Client: The target is the KTSC domain-containing protein from Katanobacteria, possibly just one domain of it: MIEMKGPPLSVTTVERLARYVWSVDKRALVTLQDDGRVTISEIQKPKEVYDALQSLVRSKYRLGGRKWSKFDVQVVGQTK

The starting binder is this nanobody: EVQLVESGGGLVQAGGSLRLSCVASGISIYGHSNAWYRQPPGNERDWVATIIFFAISYADSVKGRFTVSRDNAKNTLYLQMNSLEPEDTATYYCWDPDKKIWGQGTLVTVSS

A model of the two together, with the target as the first chain:
């Protein structure tokens, strides 16, 4: 499972993030948690998803209008 | 207690349509990913679609024929199936990844 930590994202921003993740792993599940974290689970291609998210956060692109760091994307626990 | 209950399955002729429902209780499905899966007779469970809010990802085999939607007031996930083919015959399940819960399934049979 992968977590993206930060201030709560808007519905539209979460949808954009989901479409980006699905471009590399179309069956991954993206969830907005009650505490504002976004989690990605049921990942079939964990390296590709992680690398894509790291590329996003290292770019000058501002997902949700803010700058992200490589530490805002964390692998959490073992799957299963 | 958390439960998912599918309904709306049945016998339909090829080219027909059905709408499946998945009613969730004990959890709110808003903001969570949910998924539809199906298990053809004698085969493994196959992924059909995933939804978060209004963003949806479909399996290639159903894209353009199936539509997922959600009614937050009823805590219900829907699967609208159009242009049904005999290959769509399966037991259909909804899945919640946070609780790791399957519904009991609803059988769809598509005849020629």
């Amino acid at each position: 499972m992968i977590e993206m930590k930060g201030p709560p994202l808007s519905v539209t921003t979460v949808e954009r993030l989901a479409r980006y993740v699905w471009s590399v792993d179309k069956r991954a599940l993206v969830t907005l948690q009650d505490d504002g974290r976004v989690t990605i689970s049921e990942i079939q291609k964990p390296k590709e998803v992680y690398d894509a998210l790291q590329s996003l956060v290292r770019s000058k692109y501002r997902l949700g209008g803010r700058k992200w760091s490589k530490f805002d994307v964390q692998v959490v626990g073992q799957t299963k | 207690e958390v439960q998912l209950v599918e309904s709306g399955g049945g016998l339909v002729q090829a080219g027909g349509s059905l709408r499946l429902s998945c009613v969730a209780s004990g959890i709110s499905i808003y903001g969570h990913s949910n998924a539809w899966y199906r298990q053809p007779p004698g085969n493994e469970r196959d992924w059909v679609a995933t939804i978060i809010f209004f963003a949806i990802s479909y399996a290639d085999s159903v894209k353009g024929r199936f539509t997922v939607s959600r009614d937050n007031a009823k805590n219900t996930l829907y699967l609208q199936m159009n242009s049904l083919e005999p290959e769509d015959t399966a037991t259909y399940y909804c899945w919640d990844p946070d609780k790791k819960i399957w519904g009991q399934g609803t059988l769809v049979t598509v005849s020629s």

Where is the site?

Consultant: It spans the target's helical residues V11, V14, E15, A18, R19 and W22, loop residues K26 and R27, and strand residues L29 to L32 and S41. Numbering runs sequentially along each chain, without an antibody scheme. Every structure and outcome here is a model's prediction, not a laboratory measurement.

Client: What do the binder changes A55K in CDR2 and P97R in CDR3 do?

Consultant: They give a predicted loss. Both add positive charge, but neither the start nor the variant has a reliable pose, so contacts cannot explain it.

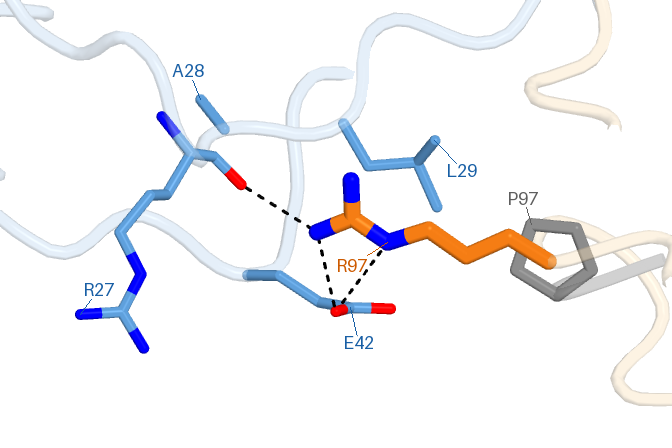
P97R near target R27, A28, L29 and E42, with the old binder overlaid on the new pose; old side chains are gray, new ones orange and target residues blue. Throughout, dashed lines are the polar contacts of just the one model drawn; the text goes by what most predictions agree on, which may be fewer bonds.

Client: And P97D alone?

Consultant: It is predicted to weaken binding. Aspartate frees the backbone from proline's ring and adds negative charge, but no trustworthy interface emerges.

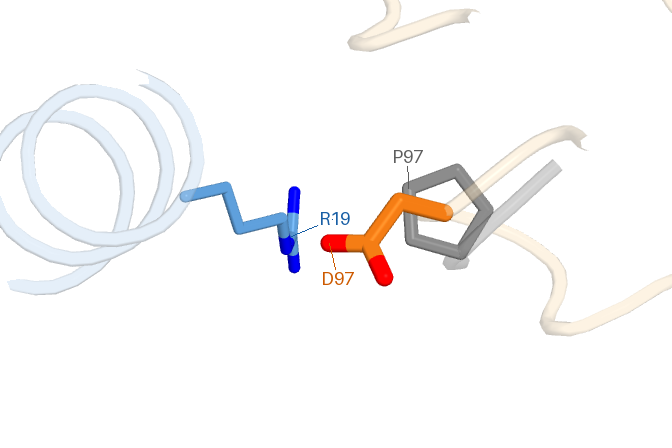
P97D near target R19, with the old binder overlaid on the new pose.

Client: What about S33L in CDR1 with D98H in CDR3?

Consultant: That variant is expected to be a weaker binder. It gives up a hydroxyl and an acid, and its placement stays uncertain.

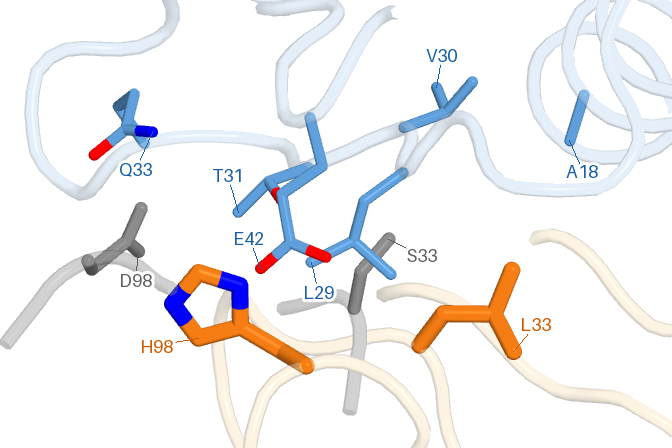
S33L and D98H with target A18, L29, V30, T31, Q33 and E42.

Client: How does I52L in CDR2 fare?

Consultant: It is a predicted loss. Only the branching of a hydrophobic side chain moves, and there are no dependable contacts to interpret.

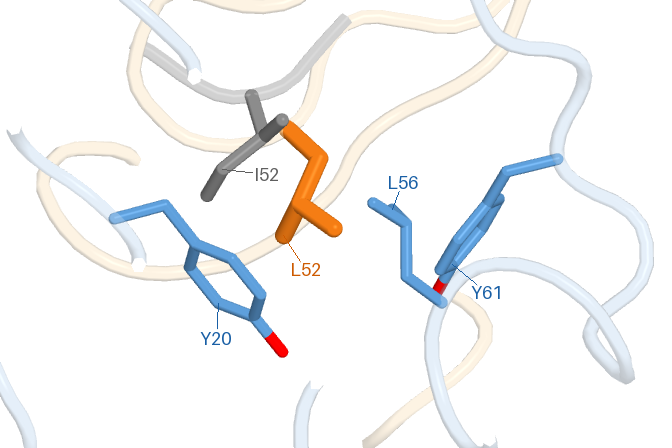
I52L near target Y20, L56 and Y61, with the old binder overlaid on the new pose.

Client: A55I together with W95N in CDR3?

Consultant: The pair is predicted to weaken binding. CDR2 gains bulk and CDR3 loses an aromatic ring, with the pose still unresolved.

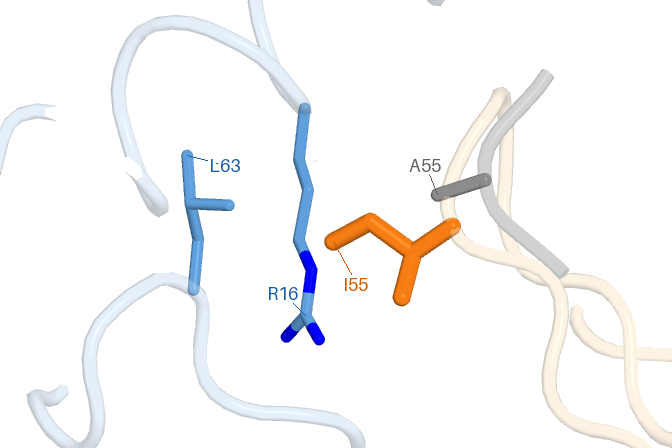
A55I near target R16 and L63, with the old binder overlaid on the new pose.

Client: What if CDR2 takes F53L and A55L?

Consultant: Expect a weaker binder. Leucine replaces both a large ring and a small methyl group, but the model is too unsure of the complex to show why that hurts.

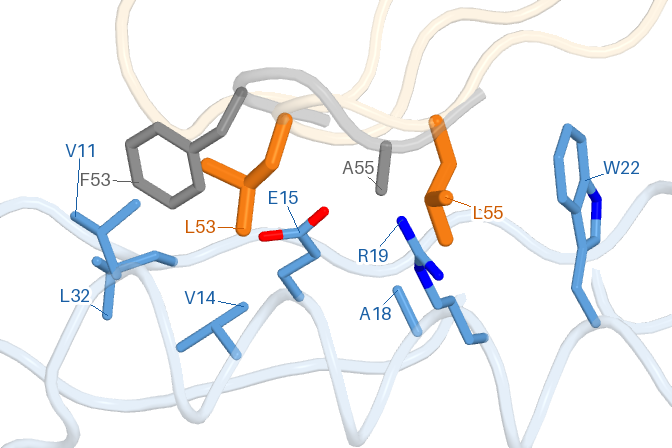
F53L and A55L with target V11, V14, E15, A18, R19, W22 and L32.

Client: And A55W with W95L?

Consultant: This brings a predicted loss. Removing a tryptophan from CDR3 and adding one to CDR2 yields no convincing pose.

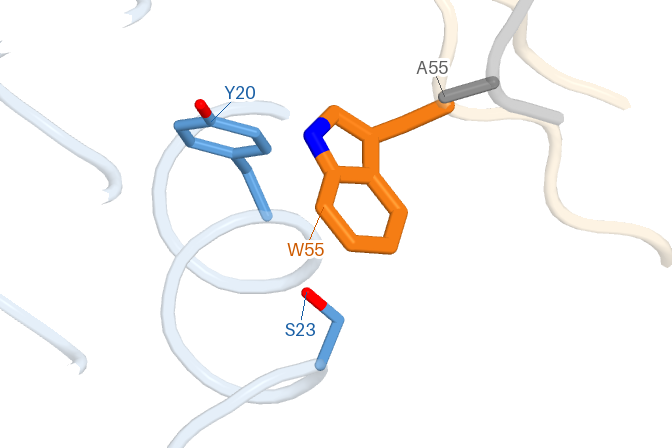
A55W near target Y20 and S23, with the old binder overlaid on the new pose.

Client: What about A35W in CDR1 with A55D?

Consultant: They are predicted to weaken binding. Small alanines give way to a bulky ring and an acid, and the binder's placement remains doubtful.

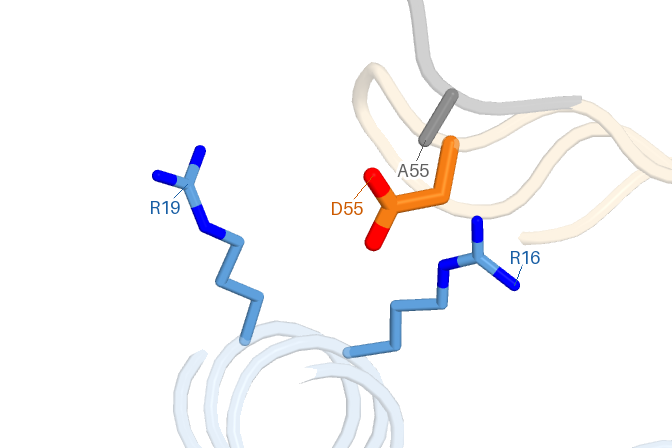
A55D near target R16 and R19, with the old binder overlaid on the new pose.

Client: How about I56D in CDR2 with P97Y?

Consultant: The result is a predicted loss. A hydrophobic side chain turns acidic and a proline turns aromatic, without a credible interface to explain the effect.

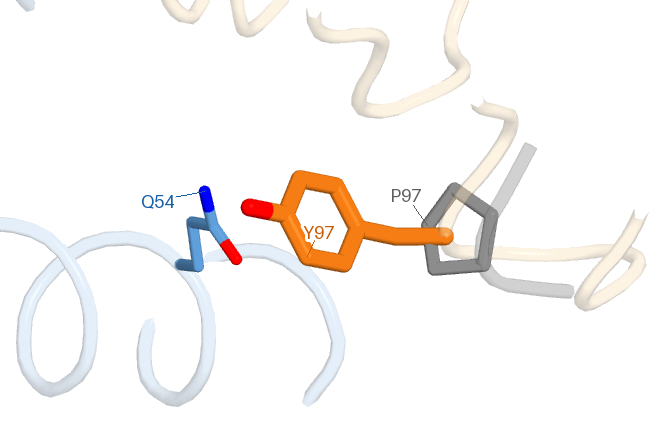
P97Y near target Q54, with the old binder overlaid on the new pose.

Client: What do G31Y in CDR1 and D98N do?

Consultant: They give a predicted gain and become the current lead. The binder now has a defined pose, with Y31 grazing target L32 and N98 lightly touching target T31, L32, Q33 and D34. Removing an acid beside target D34 may ease repulsion, though D98H also removed it in a losing pair. Neither change is tested alone.

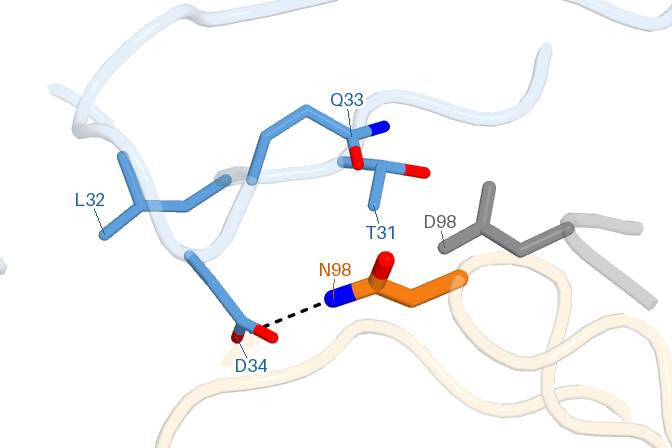
D98N with target T31, L32, Q33 and D34.

Client: On that lead, what about Y31F with S57A in CDR2?

Consultant: The variant is expected to be a weaker binder, and its pose turns unreliable. In the lead, Y31 only brushes target L32, while S57 rests against target W22 and hydrogen-bonds to the target's K26 backbone. Alanine cannot make that side-chain bond, a plausible cause, although Y31F removes a hydroxyl too.

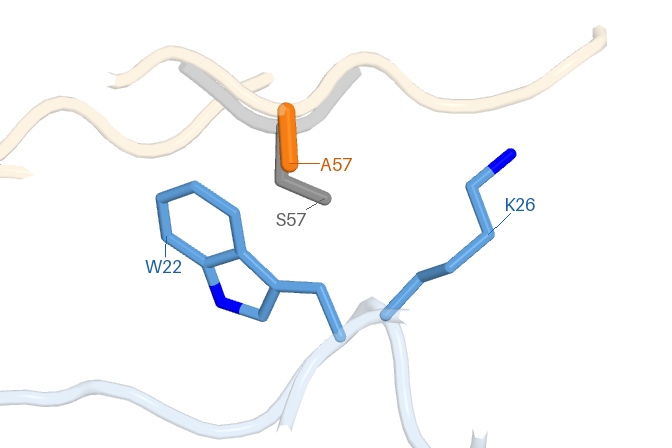
S57A with target W22 and K26.

Client: And N34L in CDR1 with S57N?

Consultant: Predicted binding is about unchanged, so the lead stays. Binder position 34 has no persistent target contact either way. N57 keeps serine's contacts with target W22 and K26, suggesting that another small hydrogen-bond donor can serve here.

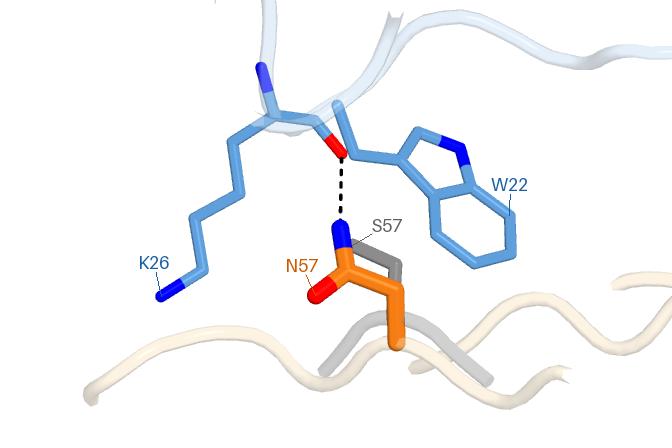
S57N with target W22 and K26.

Client: What happens with S57A and neighboring Y58P?

Consultant: There is a large predicted loss, and the pose is no longer dependable. Alanine again removes the donor to target K26. Y58 only skims that residue, but proline restricts the backbone and lacks an amide hydrogen, so it may distort this stretch of CDR2.

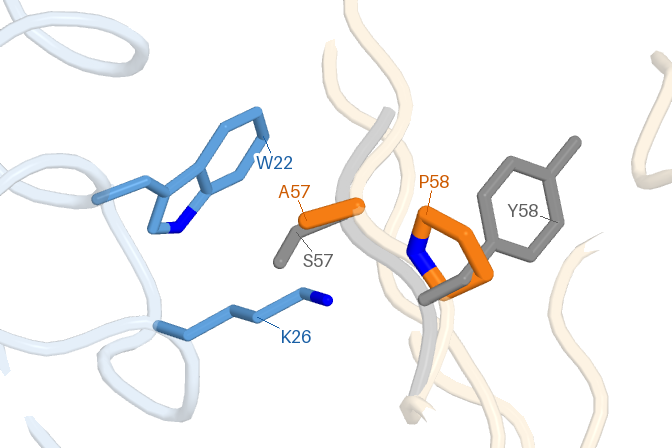
S57A and Y58P with target W22 and K26.

Client: What about Y30R in CDR1 with T50D in CDR2?

Consultant: They are predicted to weaken binding sharply, leaving no reliable pose. The lead's Y30 just reaches target V11, while T50 sits against target W22 and L29. Burying an acid on that hydrophobic surface is probably costly, though the arginine may contribute.

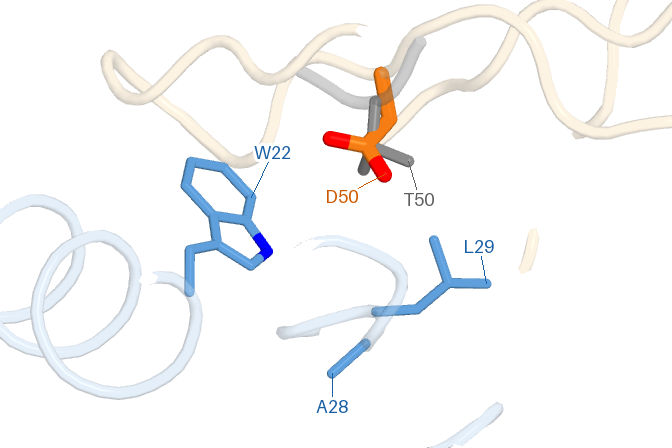
T50D with target W22, A28 and L29, the variant overlaid on the earlier design's pose.

Client: And S33T by itself?

Consultant: It is predicted to strengthen binding and joins the current lead. Threonine keeps serine's hydrogen bond to the target's V30 backbone and loses the one to target T31, while binder N98 gains one to the target's L32 backbone. The added methyl may settle the binder against this strand while preserving the hydroxyl that S33L lacked.

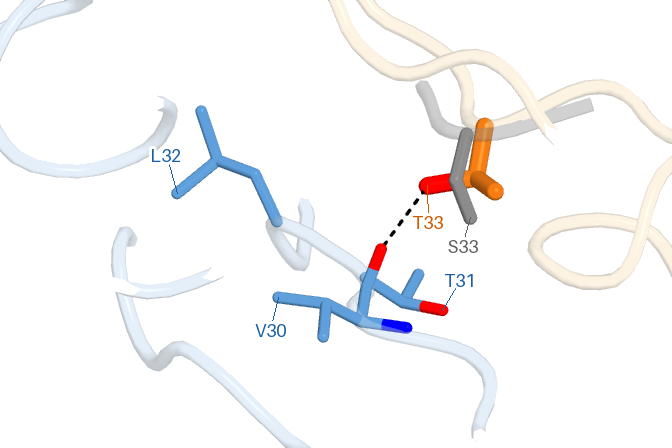
S33T with target V30, T31 and L32.

Client: What do F54G in CDR2 and P97D do together?

Consultant: They bring a large predicted gain, and both carry forward. The backbone at binder position 54 already hydrogen-bonds to target E15, and with glycine it also bonds to R19, perhaps because the turn bends more freely. D97 keeps proline's packing on target L29 and adds packing and a hydrogen bond with T31. Binder T33 now packs against target T31, while binder I52 leaves it. P97D alone was a predicted loss on the start, so it either depends on the other changes or is carried by F54G.

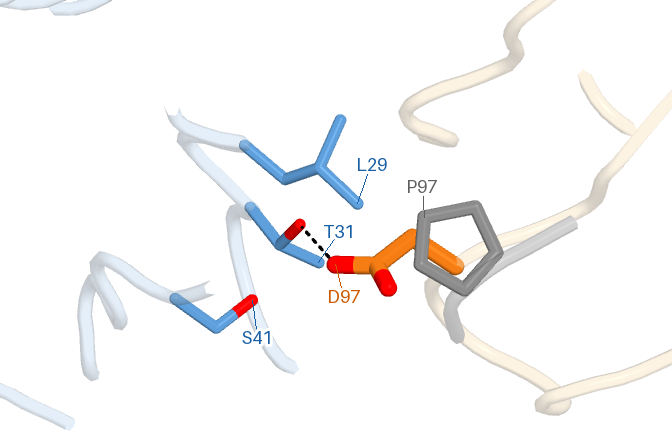
P97D with target L29, T31 and S41.

Client: From there, how about I56L with S57N?

Consultant: The prediction is essentially level, and the lead stands. Binder position 56 still only grazes target W22, and N57 retains serine's contacts. Binder T33 and D97 gain hydrogen bonds to target T31 and S41 respectively, and N98 packs on T31, but G54 loses its bond to target R19. These shifts may offset each other.

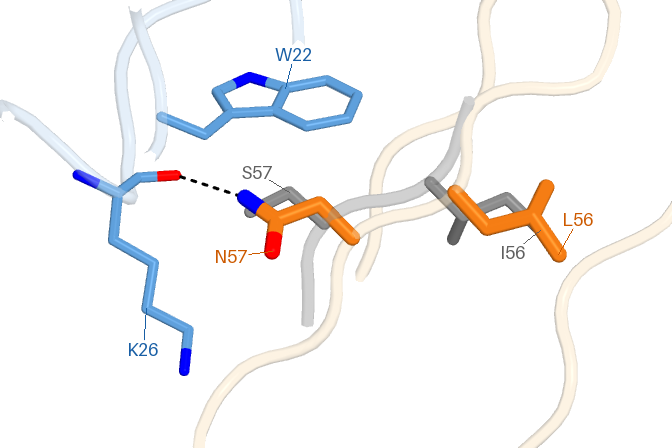
I56L and S57N with target W22 and K26.

Client: And I52L with S57N?

Consultant: Predicted binding stays about the same, so neither is kept. Binder L52 holds target V14 but trades W22 for V30, and N57 again mimics serine. Binder D97 bonds to target S41 and N98 packs on target T31, without clear benefit. Leucine seems tolerated here, despite its predicted loss on the start.

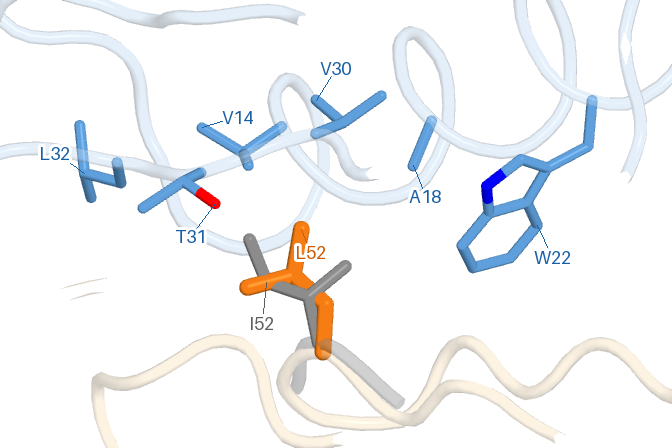
I52L with target V14, A18, W22, V30, T31 and L32.

Client: What about F53L with A55P?

Consultant: That is expected to be a weaker binder. F53 lies against target V11, V14, E15 and L32, whereas leucine reaches only V11. P55 keeps alanine's contacts with target E15, R19 and W22, but binder G54 loses its bond to R19. New packing by binder I52 on target V30 and N98 on T31 does not compensate. The lost ring is a likely cause, though proline may also strain the turn.

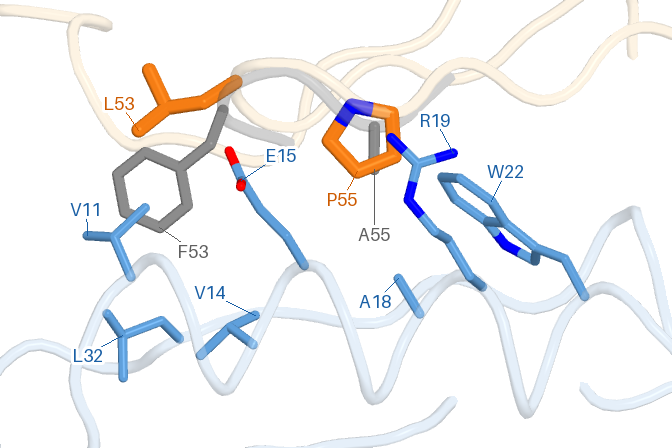
F53L and A55P with target V11, V14, E15, A18, R19, W22 and L32.

Client: Which design comes out best?

Consultant: The current lead, carrying G31Y, S33T, F54G, P97D and D98N. It has a confidently modelled interface and a large predicted gain over the start.

Its sequence is: EVQLVESGGGLVQAGGSLRLSCVASGISIYYHTNAWYRQPPGNERDWVATIIFGAISYADSVKGRFTVSRDNAKNTLYLQMNSLEPEDTATYYCWDDNKKIWGQGTLVTVSS

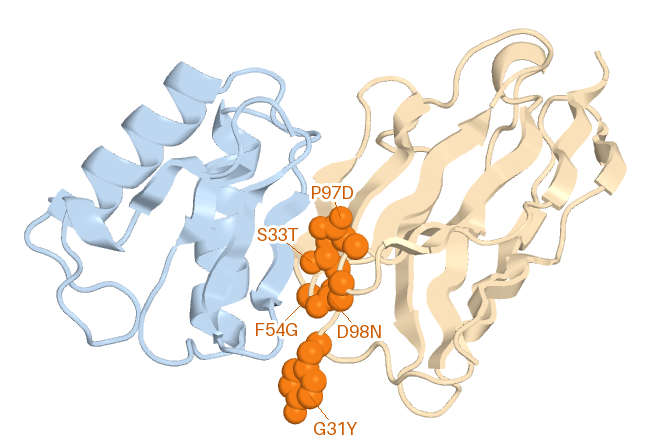
The final complex, with the target pale blue, the binder pale orange and side chains that differ from the start as orange spheres.

Client: So what does this target want from a binder?

Consultant: Along the target's helix, the predictions favor a close-fitting CDR2: aromatic F53 against V11, V14, E15 and L32, a branched hydrophobic residue at 52 against V14, and uncharged T50 against W22 and L29. Flexible G54 bonds through its backbone to target E15 and R19, with small A55 packed alongside. Position 57 suits serine or asparagine, which can bond to the target's K26 backbone.

Along the target's strand, they favor compact polar side chains, with binder T33, D97 and N98 hydrogen-bonding to V30, T31 and L32 respectively. In the framework, binder D46 and D60 form salt bridges with target R27 and K26, and W47 packs against both, though no step varies these positions.

The predictions argue against charge at binder position 50, leucine at 53, bulky or charged residues at 55, alanine at 57 and proline at 58. Each of those warnings comes from paired changes, so none is pinned to one residue with certainty.